# Side-chain changes in a minibinder against a Spirochaetota transcriptional regulator

Target, a transcriptional regulator from unclassified Spirochaetota (possibly one domain of it): MKNKIMVFIIYNRAIDEEMNDLMDSLDIKYYTKWTNVTGVGTKGPNFGDHVWPGLNNVLMIVVDEKLKEDISYAIKNLREKFPAVGLKAFVLPVIDTL

Starting binder, 79 residues: SEGMSPEERARLERNFDRIAERVADIAEVLRRQKSQGIDVEEALDREAENLVVEMRSYEMPDQMIEMFLQILKSRVQKN

Structure prediction before any mutation:
Amino acid sequence: MKNKIMVFIIYNRAIDEEMNDLMDSLDIKYYTKWTNVTGVGTKGPNFGDHVWPGLNNVLMIVVDEKLKEDISYAIKNLREKFPAVGLKAFVLPVIDTL
Amino acid sequence: SEGMSPEERARLERNFDRIAERVADIAEVLRRQKSQGIDVEEALDREAENLVVEMRSYEMPDQMIEMFLQILKSRVQKN
């Protein structure tokens, strides 16, 4: 029961610098990033009904659940700073690591 | 249904990347001037206006224009 969480952060790649700064500020050193992914979300795409091609990144991290509140607060602050930027995070429990 | 041809998608991505590069360059210059004690508010307003004109010429949606302006202002004002 070493309680880990997996966090997926989907964001417009225009703020990738700010996302990297956020990871550094939380001392999160290990992540997987998919770049130039297509996505449809609450704030993106803002171009009607068609898919927004290749403007998002997805960042995945696995961290101790104790970091959940810090990550949540940092994401909230980032979203408030950039209300026009598409940004969404999903938090999932990690059952096991093999 | 797909609303964009591969050519239109490439153009959109190229224009997006060009603006992102311009924002990074403007922010770097203005942050450096600010660190030297120069008041950058007028220059920031002028650069923001120039960026809007360029983004409009690419027919960027209003929300994308707003996004880049938020990013520019945030990066210049960062201490």

The site combined a largely nonpolar target surface (Ala14, Ile15, Trp52, Pro53, Leu55 and Phe82 to Val85) with the target's charged Arg13, Glu17, Glu18 and Asp21. The binder met it mainly through helices 1 and 3. All structures and binding outcomes here were computed, not measured.

Each step changed the binder and was compared with the incumbent, the best design up to that point.

## Helix 1 and its neighbors

Step 1 was Glu13→Ser + Asp17→Gly. Glu13 had grazed target Arg13 and Pro53 to Leu55, while Asp17 had formed a salt bridge with that arginine. By the model's reckoning, the variant was a much weaker binder than the incumbent. Ser13 only brushed target Leu55, and Gly17 made no lasting contact. Losing the charge pair probably hurt, and glycine may also have loosened the helix.

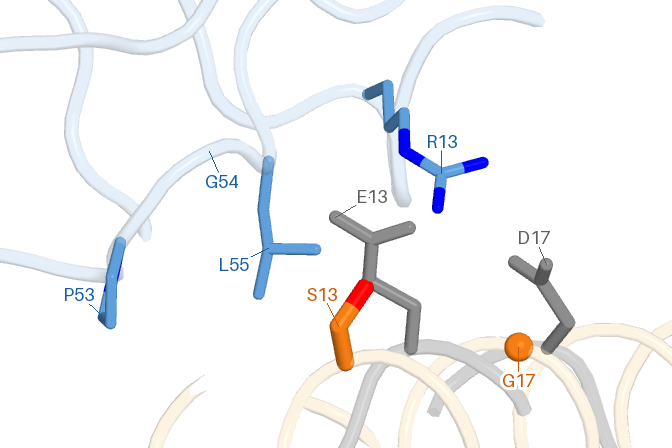
Glu13→Ser + Asp17→Gly near target Arg13, Pro53, Gly54 and Leu55, with old side chains gray, new ones orange and target residues blue, as in all close-ups. Here and below, any dashes link polar atoms that lie close in one sampled model; the text goes by what most predictions agree on, which may be fewer bonds.

Step 2 was Met4→Glu + Phe68→Tyr. Met4, in the N-terminal loop, had no stable contact, and Phe68 in helix 3 had rested on target Ala14. The variant was predicted to lose much affinity. Glu4 grazed target Pro53 and Tyr68 stayed on Ala14, but binder Phe16 shifted from target Asn12, Arg13 and Ala14 to Trp52. The added hydroxyl may have crowded its surroundings.

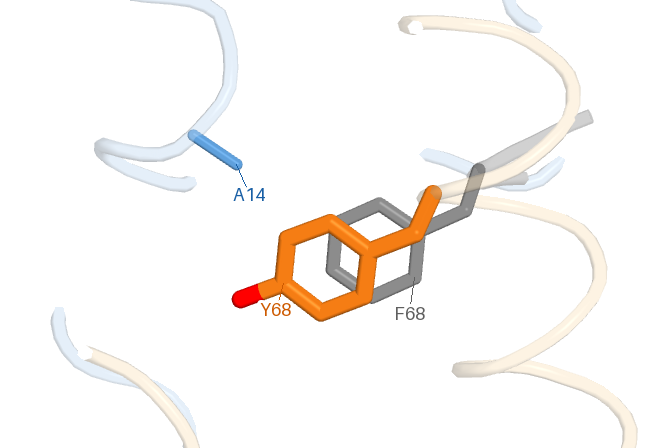
Phe68→Tyr beside target Ala14.

Step 3 was Arg9→Phe + Leu12→Tyr, both in helix 1. Both old residues had lain against target Pro53, and Leu12 also against Trp52. Modelled binding was better than the incumbent's, and both changes were carried forward. Phe9 reached target Thr38 and Leu55. Tyr12 kept the leucine's contacts, added Leu55 and hydrogen-bonded to the Pro53 backbone, while binder Glu13 gained a salt bridge with target Arg13. The rings plausibly covered this nonpolar patch more fully.

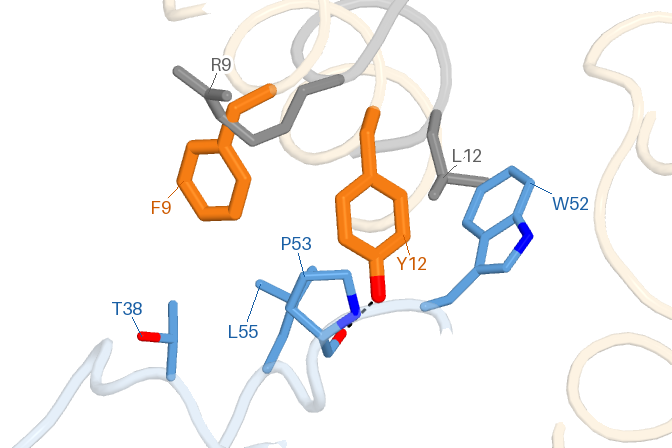
Arg9→Phe + Leu12→Tyr with target Thr38, Trp52, Pro53 and Leu55.

## Helix 3 and the acidic edge

Step 4 was Glu66→Asp + Arg75→Tyr. Glu66 had touched target Ala84. Arg75 had formed salt bridges with target Glu17 and Glu18 and a hydrogen bond to the Ala14 backbone. The computed result was a large loss relative to the incumbent. No reliable pose emerged, so the new contacts were unknown, but tyrosine could not have supplied the charge that suited this acidic edge.

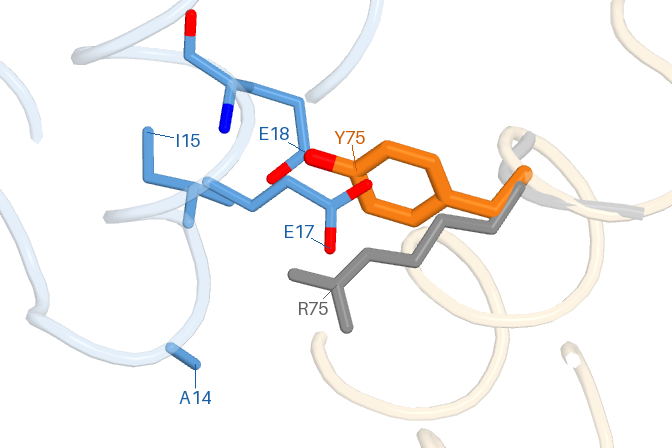
Arg75→Tyr, laid onto the earlier design's pose, with target Ala14, Ile15, Glu17 and Glu18.

Step 5, Phe68→Tyr + Arg75→Met, replaced the ring on target Ala14 and the same arginine. Predicted binding went sharply downward, again without a dependable pose. Methionine offered length but no charge, although Tyr68 may have shared the blame.

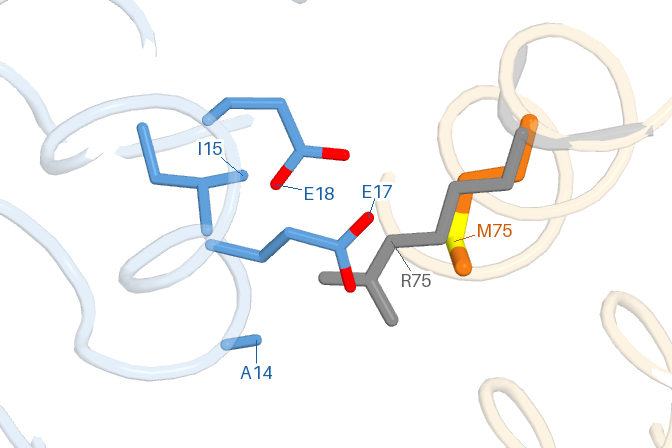
Arg75→Met, laid onto the earlier design's pose, with target Ala14, Ile15, Glu17 and Glu18.

## Around target Arg13 and Trp52

Step 6 was Glu2→Lys + Asp17→Leu. Glu2, in the N-terminal loop, had grazed target His50, and Asp17 had paired with target Arg13. The model rated the variant a weaker binder than the incumbent. Lys2 brushed target Asp49 to Val51, Leu17 hardly met Arg13, and binder Glu13 also lost its bridge. Leaving the arginine without acidic partners was the likely cost.

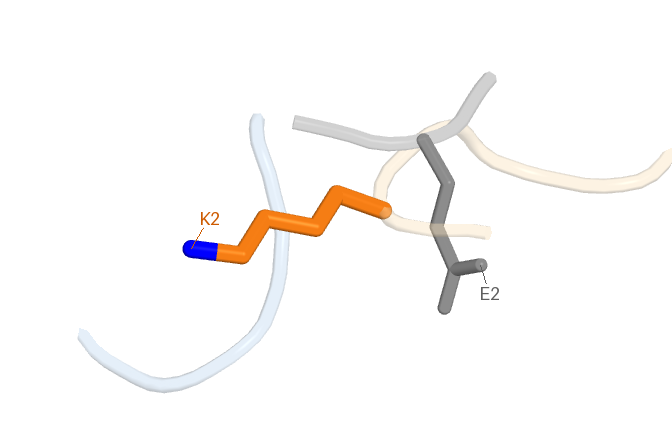
Glu2→Lys, with no target residue close enough to be drawn.

Step 7 was Phe16→Trp + Arg75→Gln. Phe16 in helix 1 had sat against target Asn12, Arg13 and Leu55, and Arg75 against the acidic edge. The variant was expected to lose a great deal of affinity, and it could not be placed with confidence. Glutamine could donate hydrogen bonds but not form salt bridges, and tryptophan may have been too bulky.

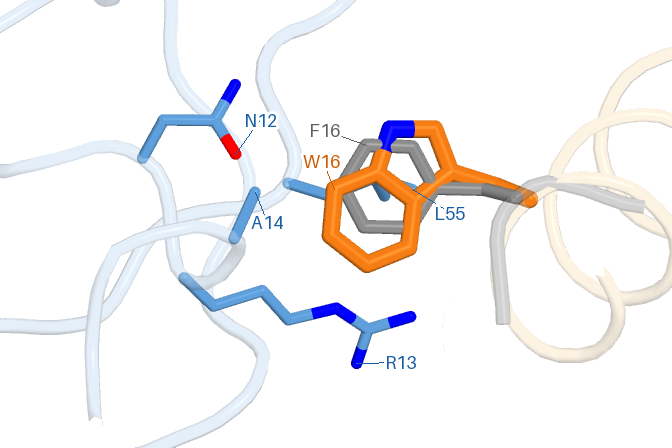
Phe16→Trp with target Asn12, Arg13, Ala14 and Leu55.

Step 8 was Glu13→Asp + Glu59→Trp. Glu13 had bridged to target Arg13, and loop residue Glu59 had skimmed target Trp52. Predicted binding was far worse than the incumbent's. Asp13 only grazed target Pro53 and Leu55, and Trp59 found no steady partner. Binder Phe9 lost its packing and Tyr12 its hydrogen bond, suggesting that helix 1 had shifted. Aspartate was perhaps too short to reach the arginine.

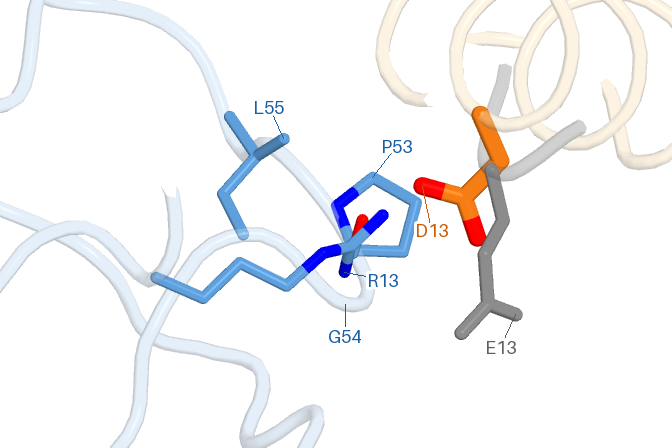
Glu13→Asp with target Arg13, Pro53, Gly54 and Leu55.

Step 9 was Glu2→Asp + Tyr12→Phe. Glu2 had been marginal, whereas Tyr12 had covered target Trp52, Pro53 and Leu55 and bonded to the Pro53 backbone. The modelled result was a loss relative to the incumbent. Asp2 held no contact, Phe12 kept only Leu55, and binder Met4 and Phe9 lost packing. The tyrosine hydroxyl had probably helped to position this end of the binder.

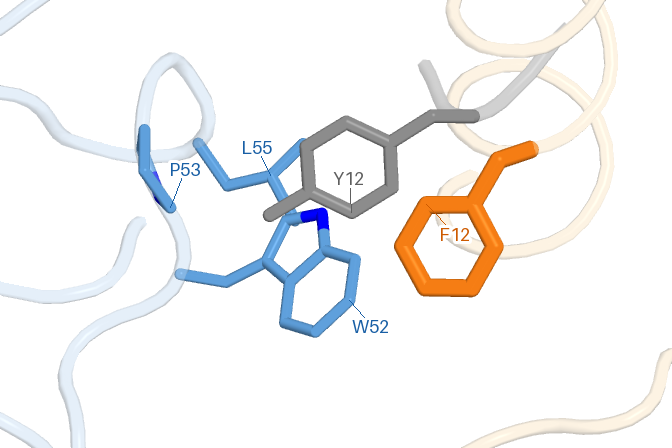
Tyr12→Phe with target Trp52, Pro53 and Leu55.

## The nonpolar center

Step 10 was Pro61→Met + Glu66→Pro. Loop residue Pro61 had leaned on target Trp52, and Glu66 on target Ala84. Computed binding moved steeply downward. Met61 made no lasting contact, Pro66 merely brushed Ala84, and binder Tyr12 left Trp52. Removing proline from the loop and placing one in helix 3 could each have disturbed the backbone.

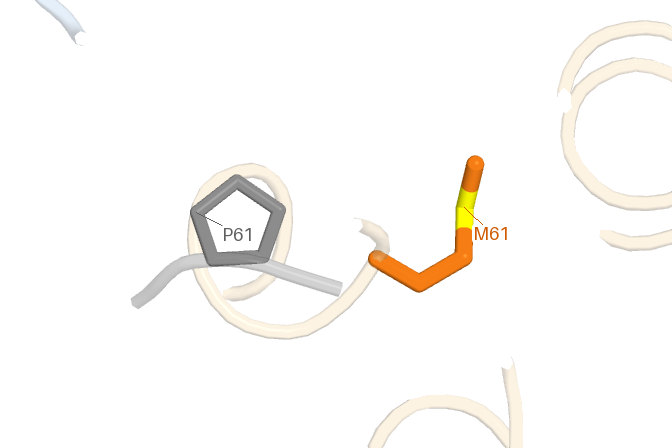
Pro61→Met, with the old binder laid onto the new pose and no target residue close enough to be drawn.

Step 11 was Phe16→Trp + Phe68→Ala. Phe16 had contacted target Asn12, Arg13 and Leu55, and Phe68 target Ala14. By the model's reckoning, the variant bound far more weakly than the incumbent. Trp16 hydrogen-bonded to Asn12 and lay on target Ala14 and Trp52, but Ala68 lost touch and binder Met4, Phe9 and Tyr12 shed contacts. The larger ring apparently did not compensate for the smaller side chain.

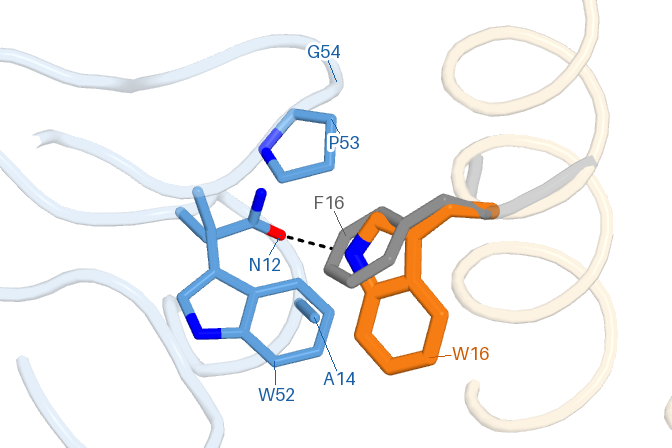
Phe16→Trp, with the old binder laid onto the new pose, near target Asn12, Ala14, Trp52, Pro53 and Gly54.

Step 12 was Met64→Arg + Ile71→Leu, both in helix 3. Met64 had grazed target Trp52, and Ile71 had nestled against target Ala14, Ile15 and Phe82. A large drop in affinity was predicted. Leu71 kept those partners, Arg64 brushed target Asn12 and Pro53, and binder Phe9 and Tyr12 left target Leu55. A charge in this nonpolar region may have outweighed a new bridge between binder Arg31 and target Glu17.

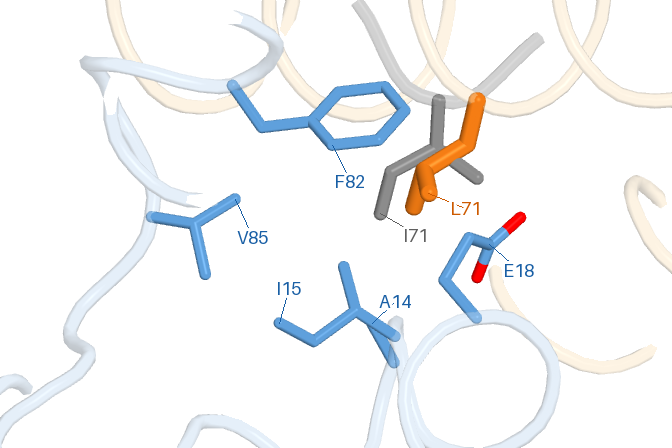
Ile71→Leu with target Ala14, Ile15, Glu18, Phe82 and Val85.

## The margins and the target Arg13 region

Step 13 was Glu2→Ala + Ala20→Glu. Glu2 had skimmed target His50, and Ala20 in helix 1 had no stable contact. Modelled binding was better than the incumbent's, and both changes were kept. Ala2 remained marginal, while Glu20 formed a salt bridge with target Arg13. Binder Glu13 gave up its own bridge, and Phe16 left target Asn12. Position 20 may have been better placed to meet the arginine.

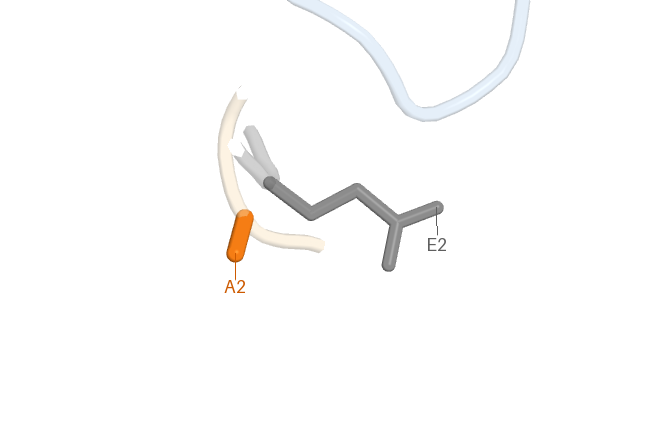
Glu2→Ala, with no target residue close enough to be drawn.

Step 14 was Ser35→Arg + Ser74→Gly. Ser35 in helix 1 had no steady partner, and Ser74 in helix 3 had hydrogen-bonded to target Lys81 and touched Phe82. The computed result was approximate parity, and the incumbent stayed. Arg35 likewise found no partner, Gly74 just grazed Phe82, and binder Ile71 gained target Val85. The serine's hydrogen bond seemed dispensable.

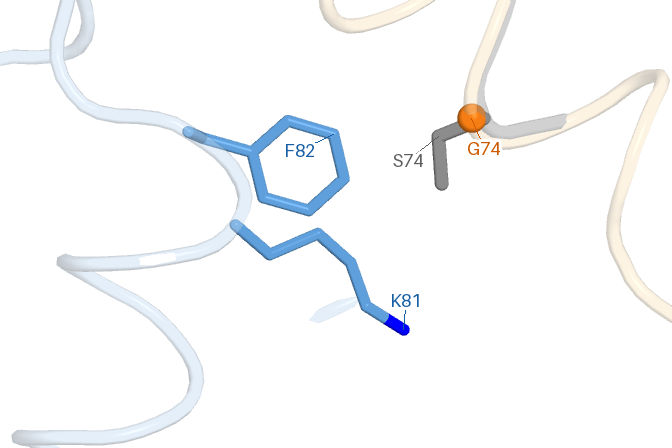
Ser74→Gly with target Lys81 and Phe82.

Step 15 was Phe16→Gly + Gln63→Tyr. Phe16 had covered target Arg13, Ala14 and Leu55, and Gln63 in helix 3 had bonded to the target Lys43 backbone. Predicted binding fell steeply. Gly16 lost all steady contact, and Tyr63 only skimmed target Pro45, His50, Trp52 and Ala84. Removing the central ring probably left a cavity.

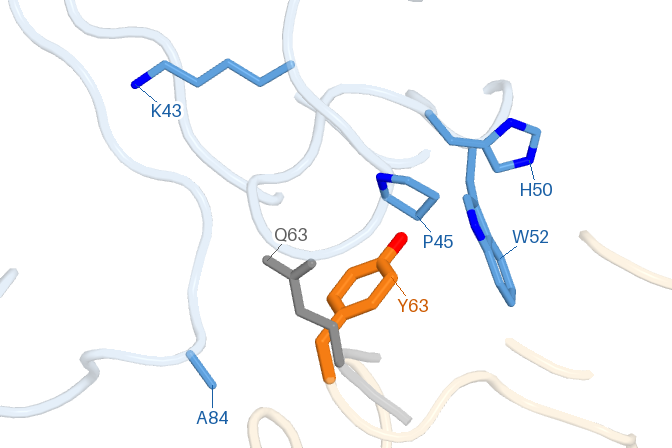
Gln63→Tyr with target Lys43, Pro45, His50, Trp52 and Ala84.

Step 16 was Glu13→Ala + Glu20→Gln. Glu13 had lain on target Leu55, and Glu20 had paired with target Arg13. The model judged the variant a weaker binder than the incumbent. Ala13 made only glancing contacts, and Gln20 hydrogen-bonded to the Arg13 backbone. Since glutamine is close to glutamate in size, the missing charge was a likely contributor.

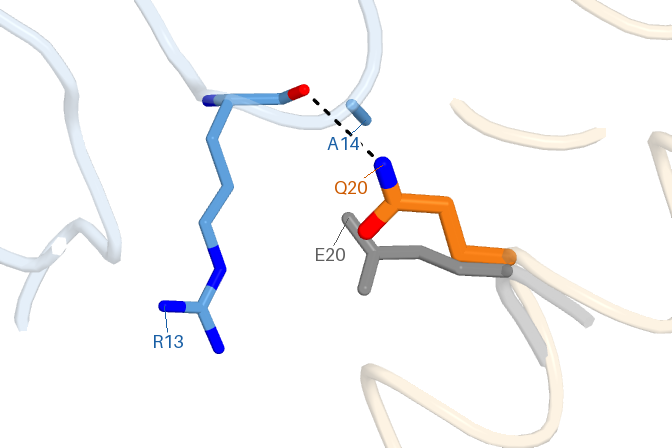
Glu20→Gln with target Arg13 and Ala14.

Step 17 was Glu8→Gln + Glu20→Met. Glu8 in helix 1 had no steady contact, whereas Glu20 had bridged to target Arg13. The variant was expected to lose much affinity. Gln8 stayed clear of the target, Met20 settled on target Ala14, and binder Met4 and Tyr12 left target Trp52. Nonpolar packing seemed a poor substitute for the charge pair.

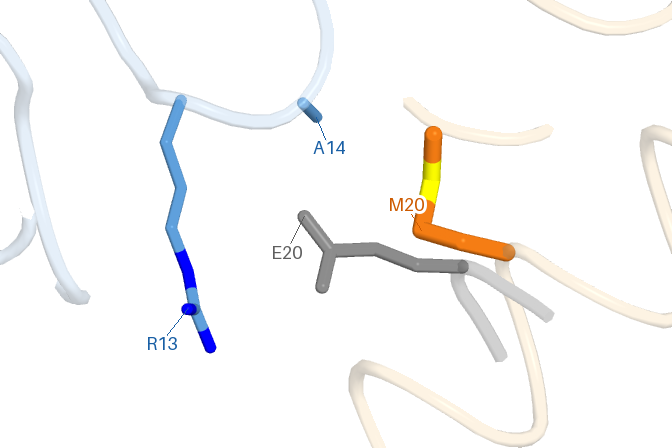
Glu20→Met with target Arg13 and Ala14.

Step 18 was Asp17→Gln + Ser74→Ile. Asp17 had paired with target Arg13, and Ser74 had met target Lys81 and Phe82. Modelled binding was worse than the incumbent's. Gln17 scarcely reached Arg13, although binder Glu13 regained its bridge. Ile74 rested on Lys81 and Phe82, while binder Gln70 lost its packing on target Ala84. Either the lost charge or the added bulk could have been responsible.

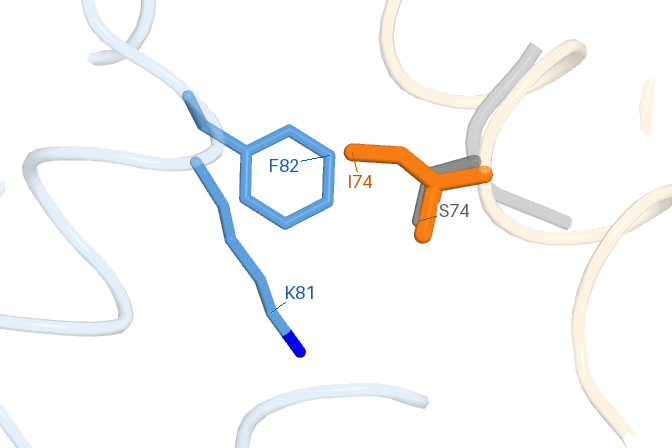
Ser74→Ile with target Lys81 and Phe82.

## The resulting interface

The best design came from step 13 and carried Glu2→Ala + Arg9→Phe + Leu12→Tyr + Ala20→Glu. It had a confidently modelled interface and was predicted to bind better than the start.

Final binder: SAGMSPEEFARYERNFDRIEERVADIAEVLRRQKSQGIDVEEALDREAENLVVEMRSYEMPDQMIEMFLQILKSRVQKN

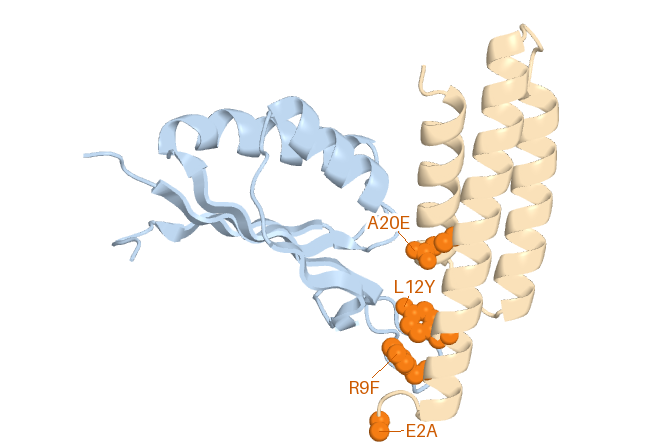
The final complex, with the target pale blue, the binder pale orange and side chains that differ from the start as orange spheres.

Because the changes came in pairs, individual roles remained inferences. On helix 1, the predictions favored aromatic residues over the target's Trp52, Pro53 and Leu55 patch: Phe9, Tyr12 with its backbone hydrogen bond, and Phe16 rather than tryptophan or glycine. They also favored Asp17 and Glu20 against target Arg13, with Glu13 nearby.

On helix 3, the favored design kept nonpolar Met64, Met67, Phe68 and Ile71 against the target's nonpolar center, Gln70 bonded to the target Ala84 backbone, and Arg75 facing target Glu17 and Glu18. Binder positions 35 and 74 appeared more tolerant. The predictions argued against neutralizing positions 17, 20 or 75, resizing the rings at 16 and 68, adding charge at 64, or introducing glycine or proline at the center of the helical contact face.